Mutations in a nanobody designed against EOG090X0F3A

The target was EOG090X0F3A from Cladocera.

Target sequence: MSSRIVLFESTAQELEKQELEGASGLVLADLHCQLLSIYLCHFDLCSAKFLWKRIPNEEKATVPLLGQIWEIGQKLWLKEHNTVFRLLKNTNWPPNIDAYMSCLEENYRQKSLQLIGKAYLSITTATFTELVGYVDQPKEAEQLLEKLQKEQGWTCDASSQLITPKKPVAQNVPLVRNEEQLQSLTQFVSFLEN

Starting nanobody (VHH), numbered sequentially along the chain: QVQLVESGGGVVQPGRSLRLSCAASGFTFDIPNMGWYRQAPGKQRELVARIRSFSGTINYADSVKGRFTISRDNSKNTMYLQMNSLKPEDTAVYYCAAVPLGPSGLLETHWGQGTQVTVSS

This is the structural model for those sequences.
């Protein structure tokens, strides 16, 4: 299912090694773009922020791609769902960065599906399509909904345009703890101020 | 060894069609993200169309939407670009690109050598 996250962990380790070995110039800039993208694929915003902070301002100024990738990280912190999907799809990424952005898009879509399944008694087809990032891709939205109906027991009433999610069996998924919520809010304020 | 071979380019009159092919070989893992790029004289290489391996999502440059269609035959490991209603502005060298997993576990961009498309009256 999400085996591609494991693949990018090996890539991140190799890139971190090459950074330590003294990469420079355009190679270092490409390394930073790839490594930043991988941290975002894992939703490791702390590592992404540390990387962003250690990249020299001169490199940020001469490599606009870095800022484009970092904007994704900022929107992930702010939970601006539509903006995240729009940026991932519509930015003209270099081919290798586009591979990471494809992974991030799918990972983010899966998080949205899990949230919908847990938090909604019902959801309009329009809101569902927006939250899973298929506003401009109605056929993909239909295919996803058909799969959810077949494989997970979701229902859709075409006359009301309402979807009824089937709550997942949450046996191995930890519930959100109050301490983690407070830590997330604290980290969020610190992330924005730095 | 990863190899990408483009074919199907040529010289055509405005309003005509061409179909480009990109035969891919040498992948040792999953089917990678693939796409078509083009470079006109004096310009930077730009995206034309791409297919993402995870979602199968297809994206087109605004300048080619409705005229070009990208497709992929996984059984032949070949990507196609159907180019209809060609305009002089479409004149460029067209490149196939793929991002397979390389020998050291890194994602590596591979480019074909390109195929020339010239649209002239």
């Amino acid at each position: 299912m999400s085996s591609r996250i494991v693949l990018f962990e090996s890539t991140a380790q190799e890139l971190e090694k090459q950074e330590l070995e003294g990469a420079s110039g355009l190679v270092l800039a490409d390394l930073h773009c790839q490594l930043l993208s991988i941290y975002l694929c894992h939703f490791d915003l702390c590592s992404a922020k540390f990387l962003w902070k250690r990249i020299p301002n001169e490199e940020k100024a001469t490599v606009p791609l870095l800022g484009q990738i970092w904007e994704i990280g900022q929107k992930l912190w702010l939970k601006e769902h539509n903006t995240v999907f729009r940026l991932l799809k519509n930015t003209n990424w270099p081919p290798n960065i586009d591979a990471y952005m494809s992974c991030l898009e799918e990972n983010y879509r899966q998080k949205s599906l899990q949230l919908i399944g847990k938090a909604y008694l019902s959801i309009t087809t329009a809101t569902f399509t927006e939250l899973v990032g298929y506003v401009d891709q109605p056929k993909e939205a239909e295919q996803l909904l058909e799969k959810l109906q077949k494989e997970q027991g979701w229902t859709c009433d075409a006359s009301s345009q309402l979807i009824t999610p089937k709550k997942p069996v949450a046996q191995n998924v930890p519930l959100v703890r109050n301490e983690e919520q407070l830590q997330s809010l604290t980290q969020f304020v610190s992330f924005l101020e730095n | 060894q990863v190899q990408l071979v483009e074919s199907g380019g040529g010289v055509v009159q405005p309003g005509r069609s061409l179909r480009l092919s990109c035969a891919a070989s040498g992948f040792t893992f999953d089917i990678p993200n693939m796409g078509w790029y083009r470079q006109a004289p004096g310009k930077q290489r730009e995206l034309v169309a791409r297919i993402r391996s995870f979602s199968g999502t297809i994206n087109y440059a605004d300048s080619v939407k409705g005229r070009f269609t990208i497709s992929r035959d996984n059984s032949k490991n070949t990507m196609y670009l159907q180019m209809n209603s060609l305009k002089p502005e479409d004149t460029a060298v067209y490149y196939c690109a793929a991002v397979p997993l390389g020998p050291s576990g890194l994602l590596e961009t591979h480019w074909g050598q390109g195929t020339q498309v010239t649209v002239s009256s």

Nothing was measured in a laboratory; every structure and outcome was a computed prediction.

Step 1. F29V in the binder's CDR1 and T109Y in its CDR3 reduced predicted binding. One mutation removed an aromatic ring and the other added one. Neither the start nor the variant could be placed reliably on the target, so contacts offered no explanation. The start remained the working design.

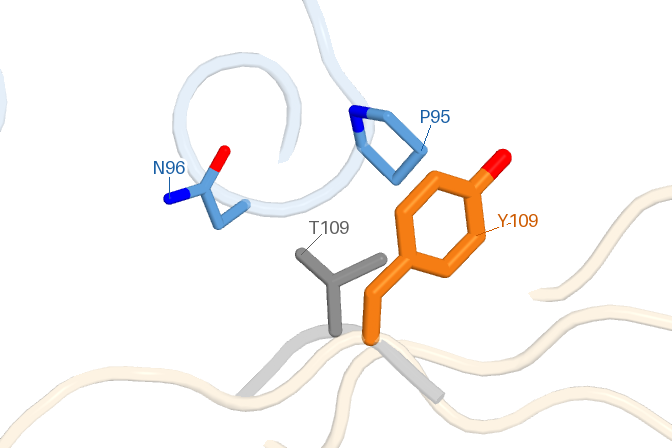
T109Y is shown with target Pro95 and Asn96, with the old side chain gray, the new one orange and target residues blue. Throughout, dashed lines are the polar contacts of just the one model drawn; the description keeps to bonds found in a majority of the models.

Step 2. With N33Q in CDR1 and T109R in CDR3, computed binding went down. The pair lengthened an amide side chain and added a positive charge, but the binding mode stayed uncertain. Neither mutation was kept.

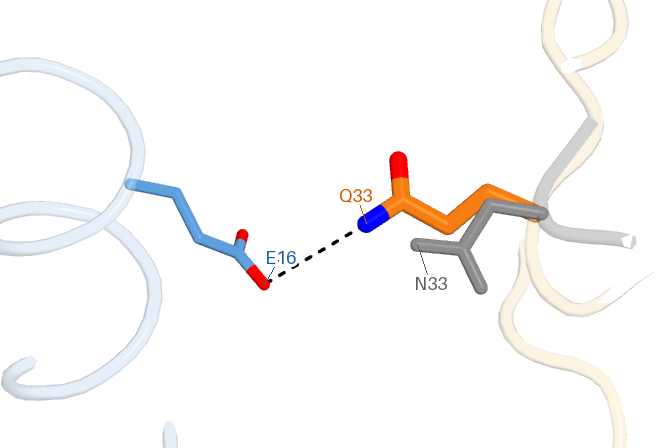
N33Q is shown with target Glu16, with the old binder laid onto the new pose.

Step 3. L106N and T109I, both in CDR3, left predicted binding essentially unchanged. Making one position polar and the other hydrophobic produced no dependable pose, and the working design stayed as it was.

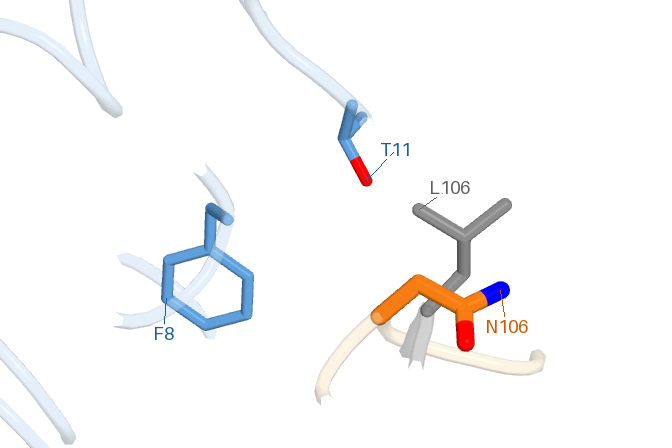
L106N is shown with target Phe8 and Thr11, with the old binder laid onto the new pose.

Step 4. V99Q in CDR3 was expected to hurt binding. It replaced a compact hydrophobic side chain with a longer polar one. No reliable contacts were available to explain the result, and the mutation was dropped.

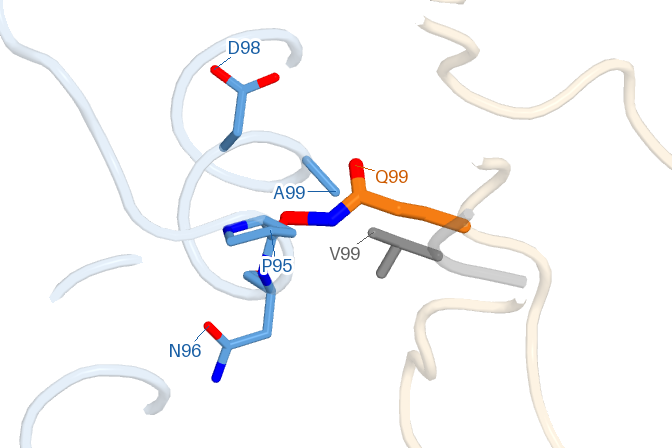
V99Q is shown with target Pro95, Asn96, Asp98 and Ala99.

Step 5. N33L in CDR1 and F54I in CDR2 were predicted to strengthen binding greatly. A well-defined pose emerged in which binder Leu33 rested against target Asp98 and Ala99, while binder Ile54 only grazed target Ser3. Leucine plausibly suited the small nonpolar alanine better than asparagine did, although the two mutations were not separated. This variant became the working design.

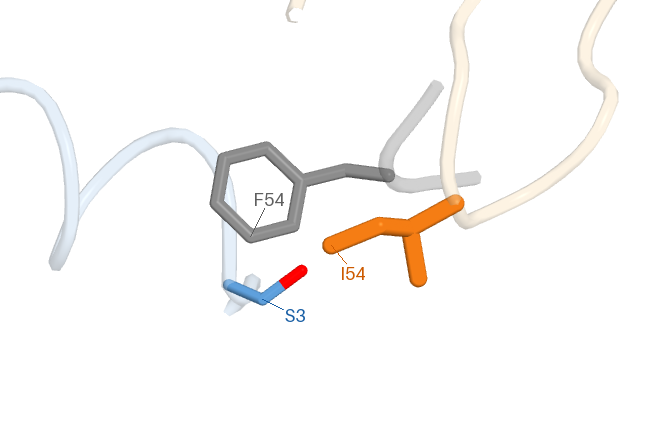
F54I is shown with target Ser3, with the old binder laid onto the new pose.

Step 6. R50N in CDR2 and L107N in CDR3 sharply reduced predicted binding. Binder Arg50 had lain against target Asp98 and Ser102, forming a salt bridge with the aspartate. Binder Leu107 had packed against target Tyr100 and hydrogen-bonded through its backbone to target Gln34. Asparagine supplies neither a charge nor much hydrophobic surface, so either change could explain why the pose became uncertain. Both were discarded.

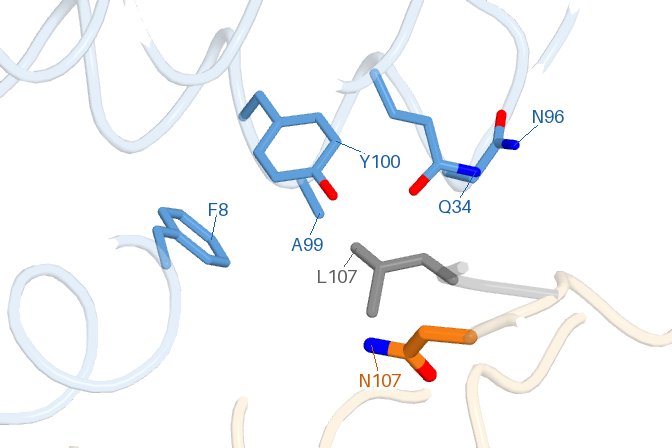
L107N is shown on the earlier pose with target Phe8, Gln34, Asn96, Ala99 and Tyr100.

Step 7. With G105H in CDR3, computed binding went up. Binder Gly105 had only brushed target Thr11, Glu14, Leu15 and Gln18, whereas histidine settled against Glu14. Its polar ring probably provided useful contact with this acidic helical site, where glycine had no side chain to offer. The mutation joined the working design.

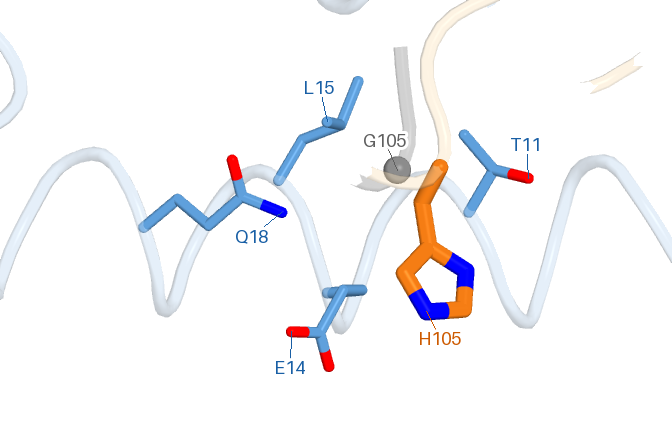
G105H is shown with target Thr11, Glu14, Leu15 and Gln18.

Step 8. P32D in CDR1 and R50V in CDR2 were predicted to weaken binding severely. Binder Pro32 had made only glancing contact with target Arg4, while binder Arg50 had paired with target Asp98. The variant lacked a reliable pose and was dropped. Loss of the salt bridge was a likely cause, though the new aspartate may have contributed.

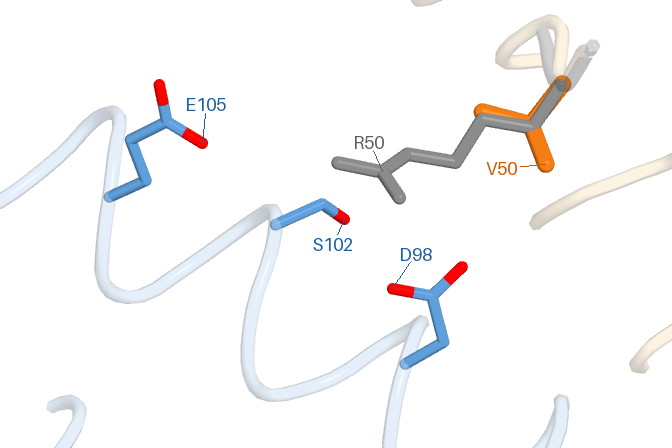
R50V is shown on the earlier pose with target Asp98, Ser102 and Glu105.

Step 9. R50W in CDR2 and S104Y in CDR3 greatly reduced predicted binding. Binder Trp50 gave up arginine's packing and salt bridge with target Asp98 and merely skimmed target Ser102, against which binder Arg52 no longer packed. Binder Tyr104 retained serine's backbone hydrogen bond to target Gln18. The contacts thus suggested that aromatic bulk could not replace charge at position 50. Neither mutation was kept.

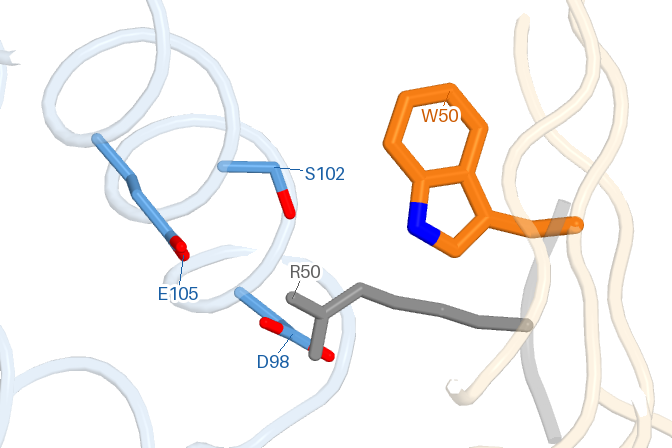
R50W is shown with target Asp98, Ser102 and Glu105.

Step 10. After R50F in CDR2 and L101N in CDR3, computed binding went down steeply. The pair removed the charged partner of target Asp98 and the leucine that had lain against target Leu7. Either loss might account for the poorly defined pose that followed. The working design was retained.

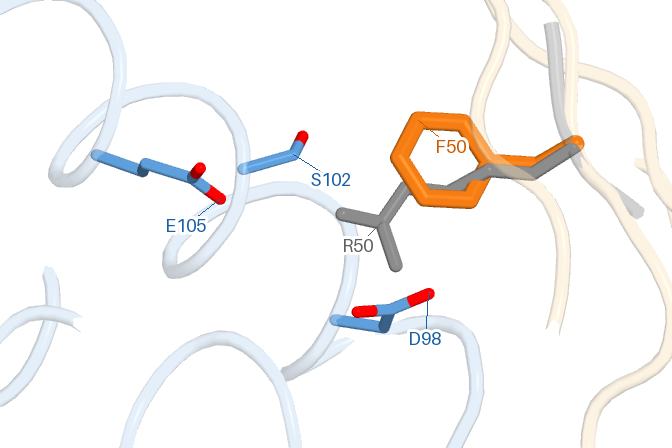
R50F is shown on the earlier pose with target Asp98, Ser102 and Glu105.

Step 11. G102P in CDR3 was expected to hurt binding. Neither residue touched the target consistently, but the pose shifted, perhaps because proline restricted the loop. Binder Pro32 gained a backbone hydrogen bond to target Ser102, and binder Leu33 met target Pro95. In exchange, binder Ser104 lost its backbone bond to target Gln18, and binder Leu106 left target Leu15 and Gln34. Glycine was kept.

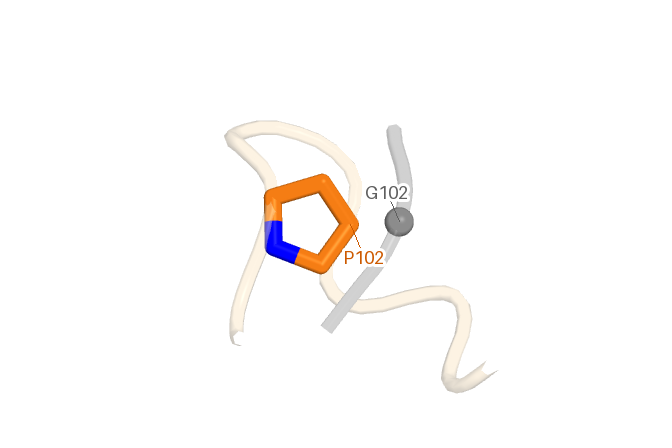
G102P is shown with the old binder laid onto the new pose and no target residue close enough to draw.

Step 12. R52F in CDR2 was predicted to weaken binding greatly. Binder Arg52 had leaned on target Ser102 and hydrogen-bonded to its backbone. A phenyl ring cannot donate that bond, which may be why this variant had no dependable pose. It was not carried forward.

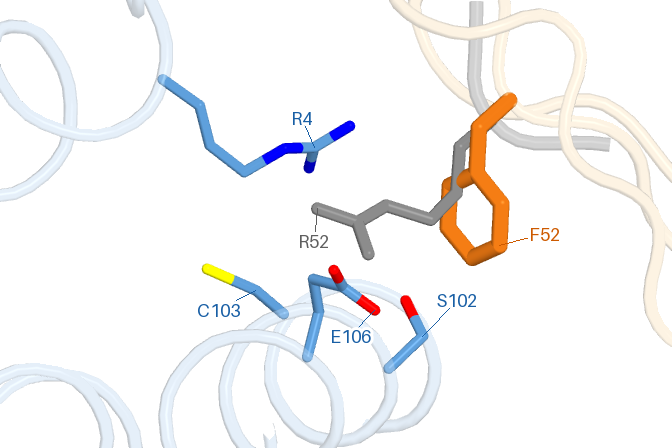
R52F is shown on the earlier pose with target Arg4, Ser102, Cys103 and Glu106.

Step 13. With V99M and T109W in CDR3, predicted binding was much reduced. Binder Val99 had fitted against target Pro95 and Asn96, while binder Thr109 had touched the same proline and hydrogen-bonded to the Asn96 backbone. The larger replacements may have crowded this patch, and threonine's hydroxyl was lost. The variant could not be placed reliably and was discarded.

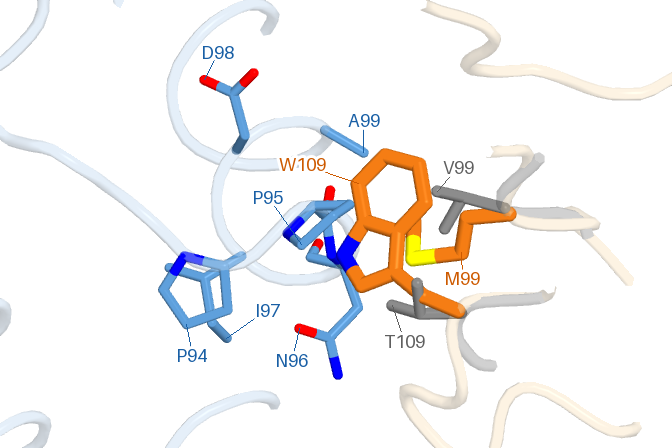
V99M and T109W are shown on the earlier pose with target Pro94 through Ala99.

Step 14. F29Y in CDR1 reduced predicted binding. Neither ring made lasting contact with the target, yet the pose moved. The Pro32 and Leu33 contacts gained in step 11 reappeared, and binder Leu47 met target Asn92. Binder Ser104 lost its bond to target Gln18, while target Gln34 lost packing from binder Leu106 and a backbone bond from binder Leu107. The contacts did not reveal how an added hydroxyl caused this shift. The working design was unchanged.

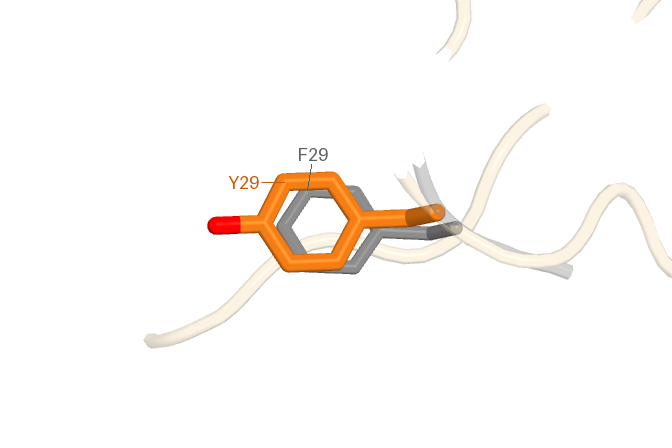
F29Y is shown with the old binder laid onto the new pose and no target residue close enough to draw.

Step 15. With P32L and L33S in CDR1, computed binding went down. Binder Leu32 packed against target Phe8 and Ala99, whereas proline had only grazed target Arg4. However, binder Ser33 scarcely reached target Asp98 and Ala99, which leucine had covered, and binder Ser104 lost its bond to target Gln18. These losses apparently outweighed the new packing, and the pair was dropped.

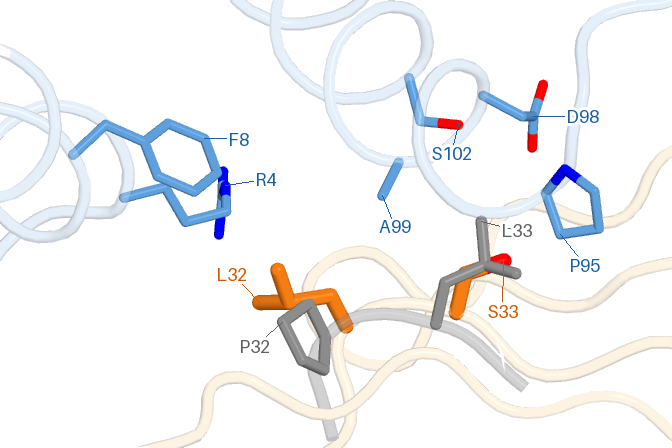
P32L and L33S are shown with target Arg4, Phe8, Pro95, Asp98, Ala99 and Ser102.

Step 16. F29Y in CDR1 and R52F in CDR2 together improved predicted binding. In a shifted pose, binder Phe52 traded arginine's hydrogen bond to target Ser102 for packing across target Ala99, Ser102, Cys103 and Glu106, a helical face that plausibly suited a flat ring. Binder Ser55 gained a hydrogen bond to target Glu106, and binder framework residues Asp62 and Lys65 formed salt bridges with target Lys89 and Glu140, respectively. Each mutation had been unfavorable alone (steps 12 and 14), so the gain required both, although binder Tyr29 still had no steady contact to explain its role. The pair entered the working design.

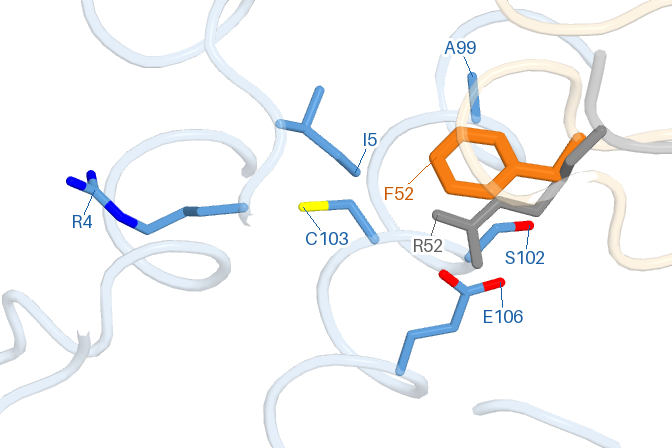
R52F is shown with target Arg4, Ile5, Ala99, Ser102, Cys103 and Glu106.

Step 17. F52R and T57S in CDR2 were predicted to weaken binding. In place of the ring's helical contacts, binder Arg52 formed salt bridges with target Asp98 and Glu105, bonded to the target Leu88 backbone and lay against target Met101 and Ser102. Binder residue 57 exchanged a hydrogen bond to target Glu106 for packing against target Lys89. The pose shifted, gaining the same contacts as in step 14, while binder Arg45, Arg50 and Ser55 lost hydrogen bonds to target Asn92, Ser102 and Glu106, respectively. The new salt bridges apparently did not compensate, and neither mutation was kept.

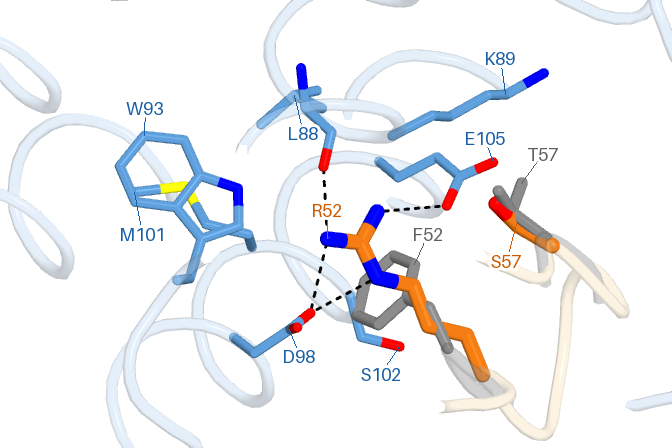
F52R and T57S are shown with target Leu88, Lys89, Asp98, Met101, Ser102 and Glu105, with the old binder laid onto the new pose.

Step 18. P32L in CDR1 left predicted binding about the same. Proline had made no steady contact, whereas leucine reached target Ala99. Binder Leu47 gained a backbone bond to target Asn92, and binder Ala97 met target Pro95. These gains seemed to be offset by lost contacts from binder Lys65, Ser104 and Leu107 to target Glu140, Gln18 and Asn96, respectively. The mutation was not adopted.

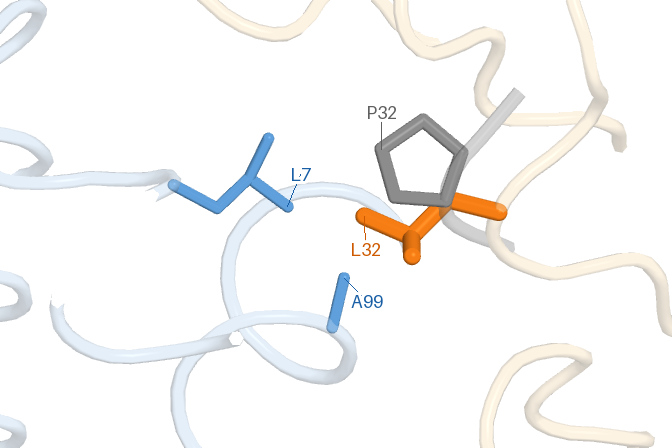
P32L is shown with target Leu7 and Ala99.

The best design overall came from step 16 and carried F29Y, N33L, R52F, F54I and G105H. Its interface was modelled with confidence, and its predicted binding was greatly improved over the start.

Final sequence: QVQLVESGGGVVQPGRSLRLSCAASGFTYDIPLMGWYRQAPGKQRELVARIFSISGTINYADSVKGRFTISRDNSKNTMYLQMNSLKPEDTAVYYCAAVPLGPSHLLETHWGQGTQVTVSS

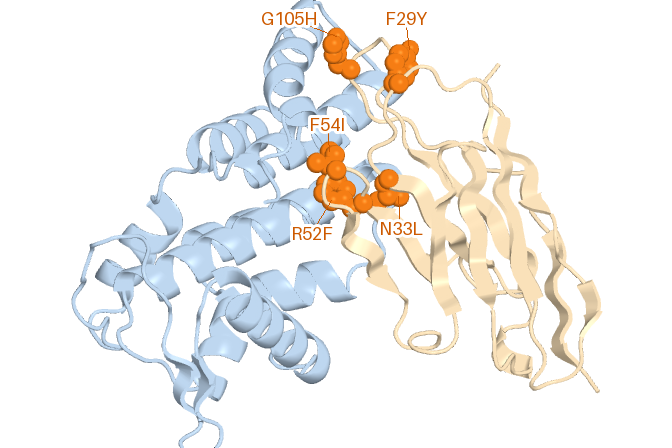
The final complex is shown with the target pale blue, the binder pale orange and side chains that differ from the start as orange spheres.

The predictions favored a binder that covered the target helix from Pro95 to Glu106. Binder Arg50 supplied a positive charge opposite target Asp98, and every variant replacing it fared far worse, although each carried a second mutation. Hydrophobic Leu33 of the binder covered target Asp98 and Ala99. Compact binder residues Val99 and Thr109 fitted target Pro95 and Asn96, with the framework rings of Tyr37 and Trp111 also against the proline. Phenylalanine was favored at binder position 52 only alongside Tyr29, and the small hydroxyl-bearing Ser55 and Thr57 bonded to target Glu106.

The predictions also favored a second foothold through CDR3: His105 against target Glu14, hydrophobic Leu106 against target Leu15, Leu31 and Gln34, Leu107 against target Tyr100, and backbone bonds to target Gln18 and Gln34. They disfavored proline at binder position 102, joint enlargement of positions 99 and 109, and paired mutations that put small polar residues in place of the leucines at 33, 101 or 107. New contacts generally brought no predicted benefit when they came at the expense of established ones elsewhere in the interface.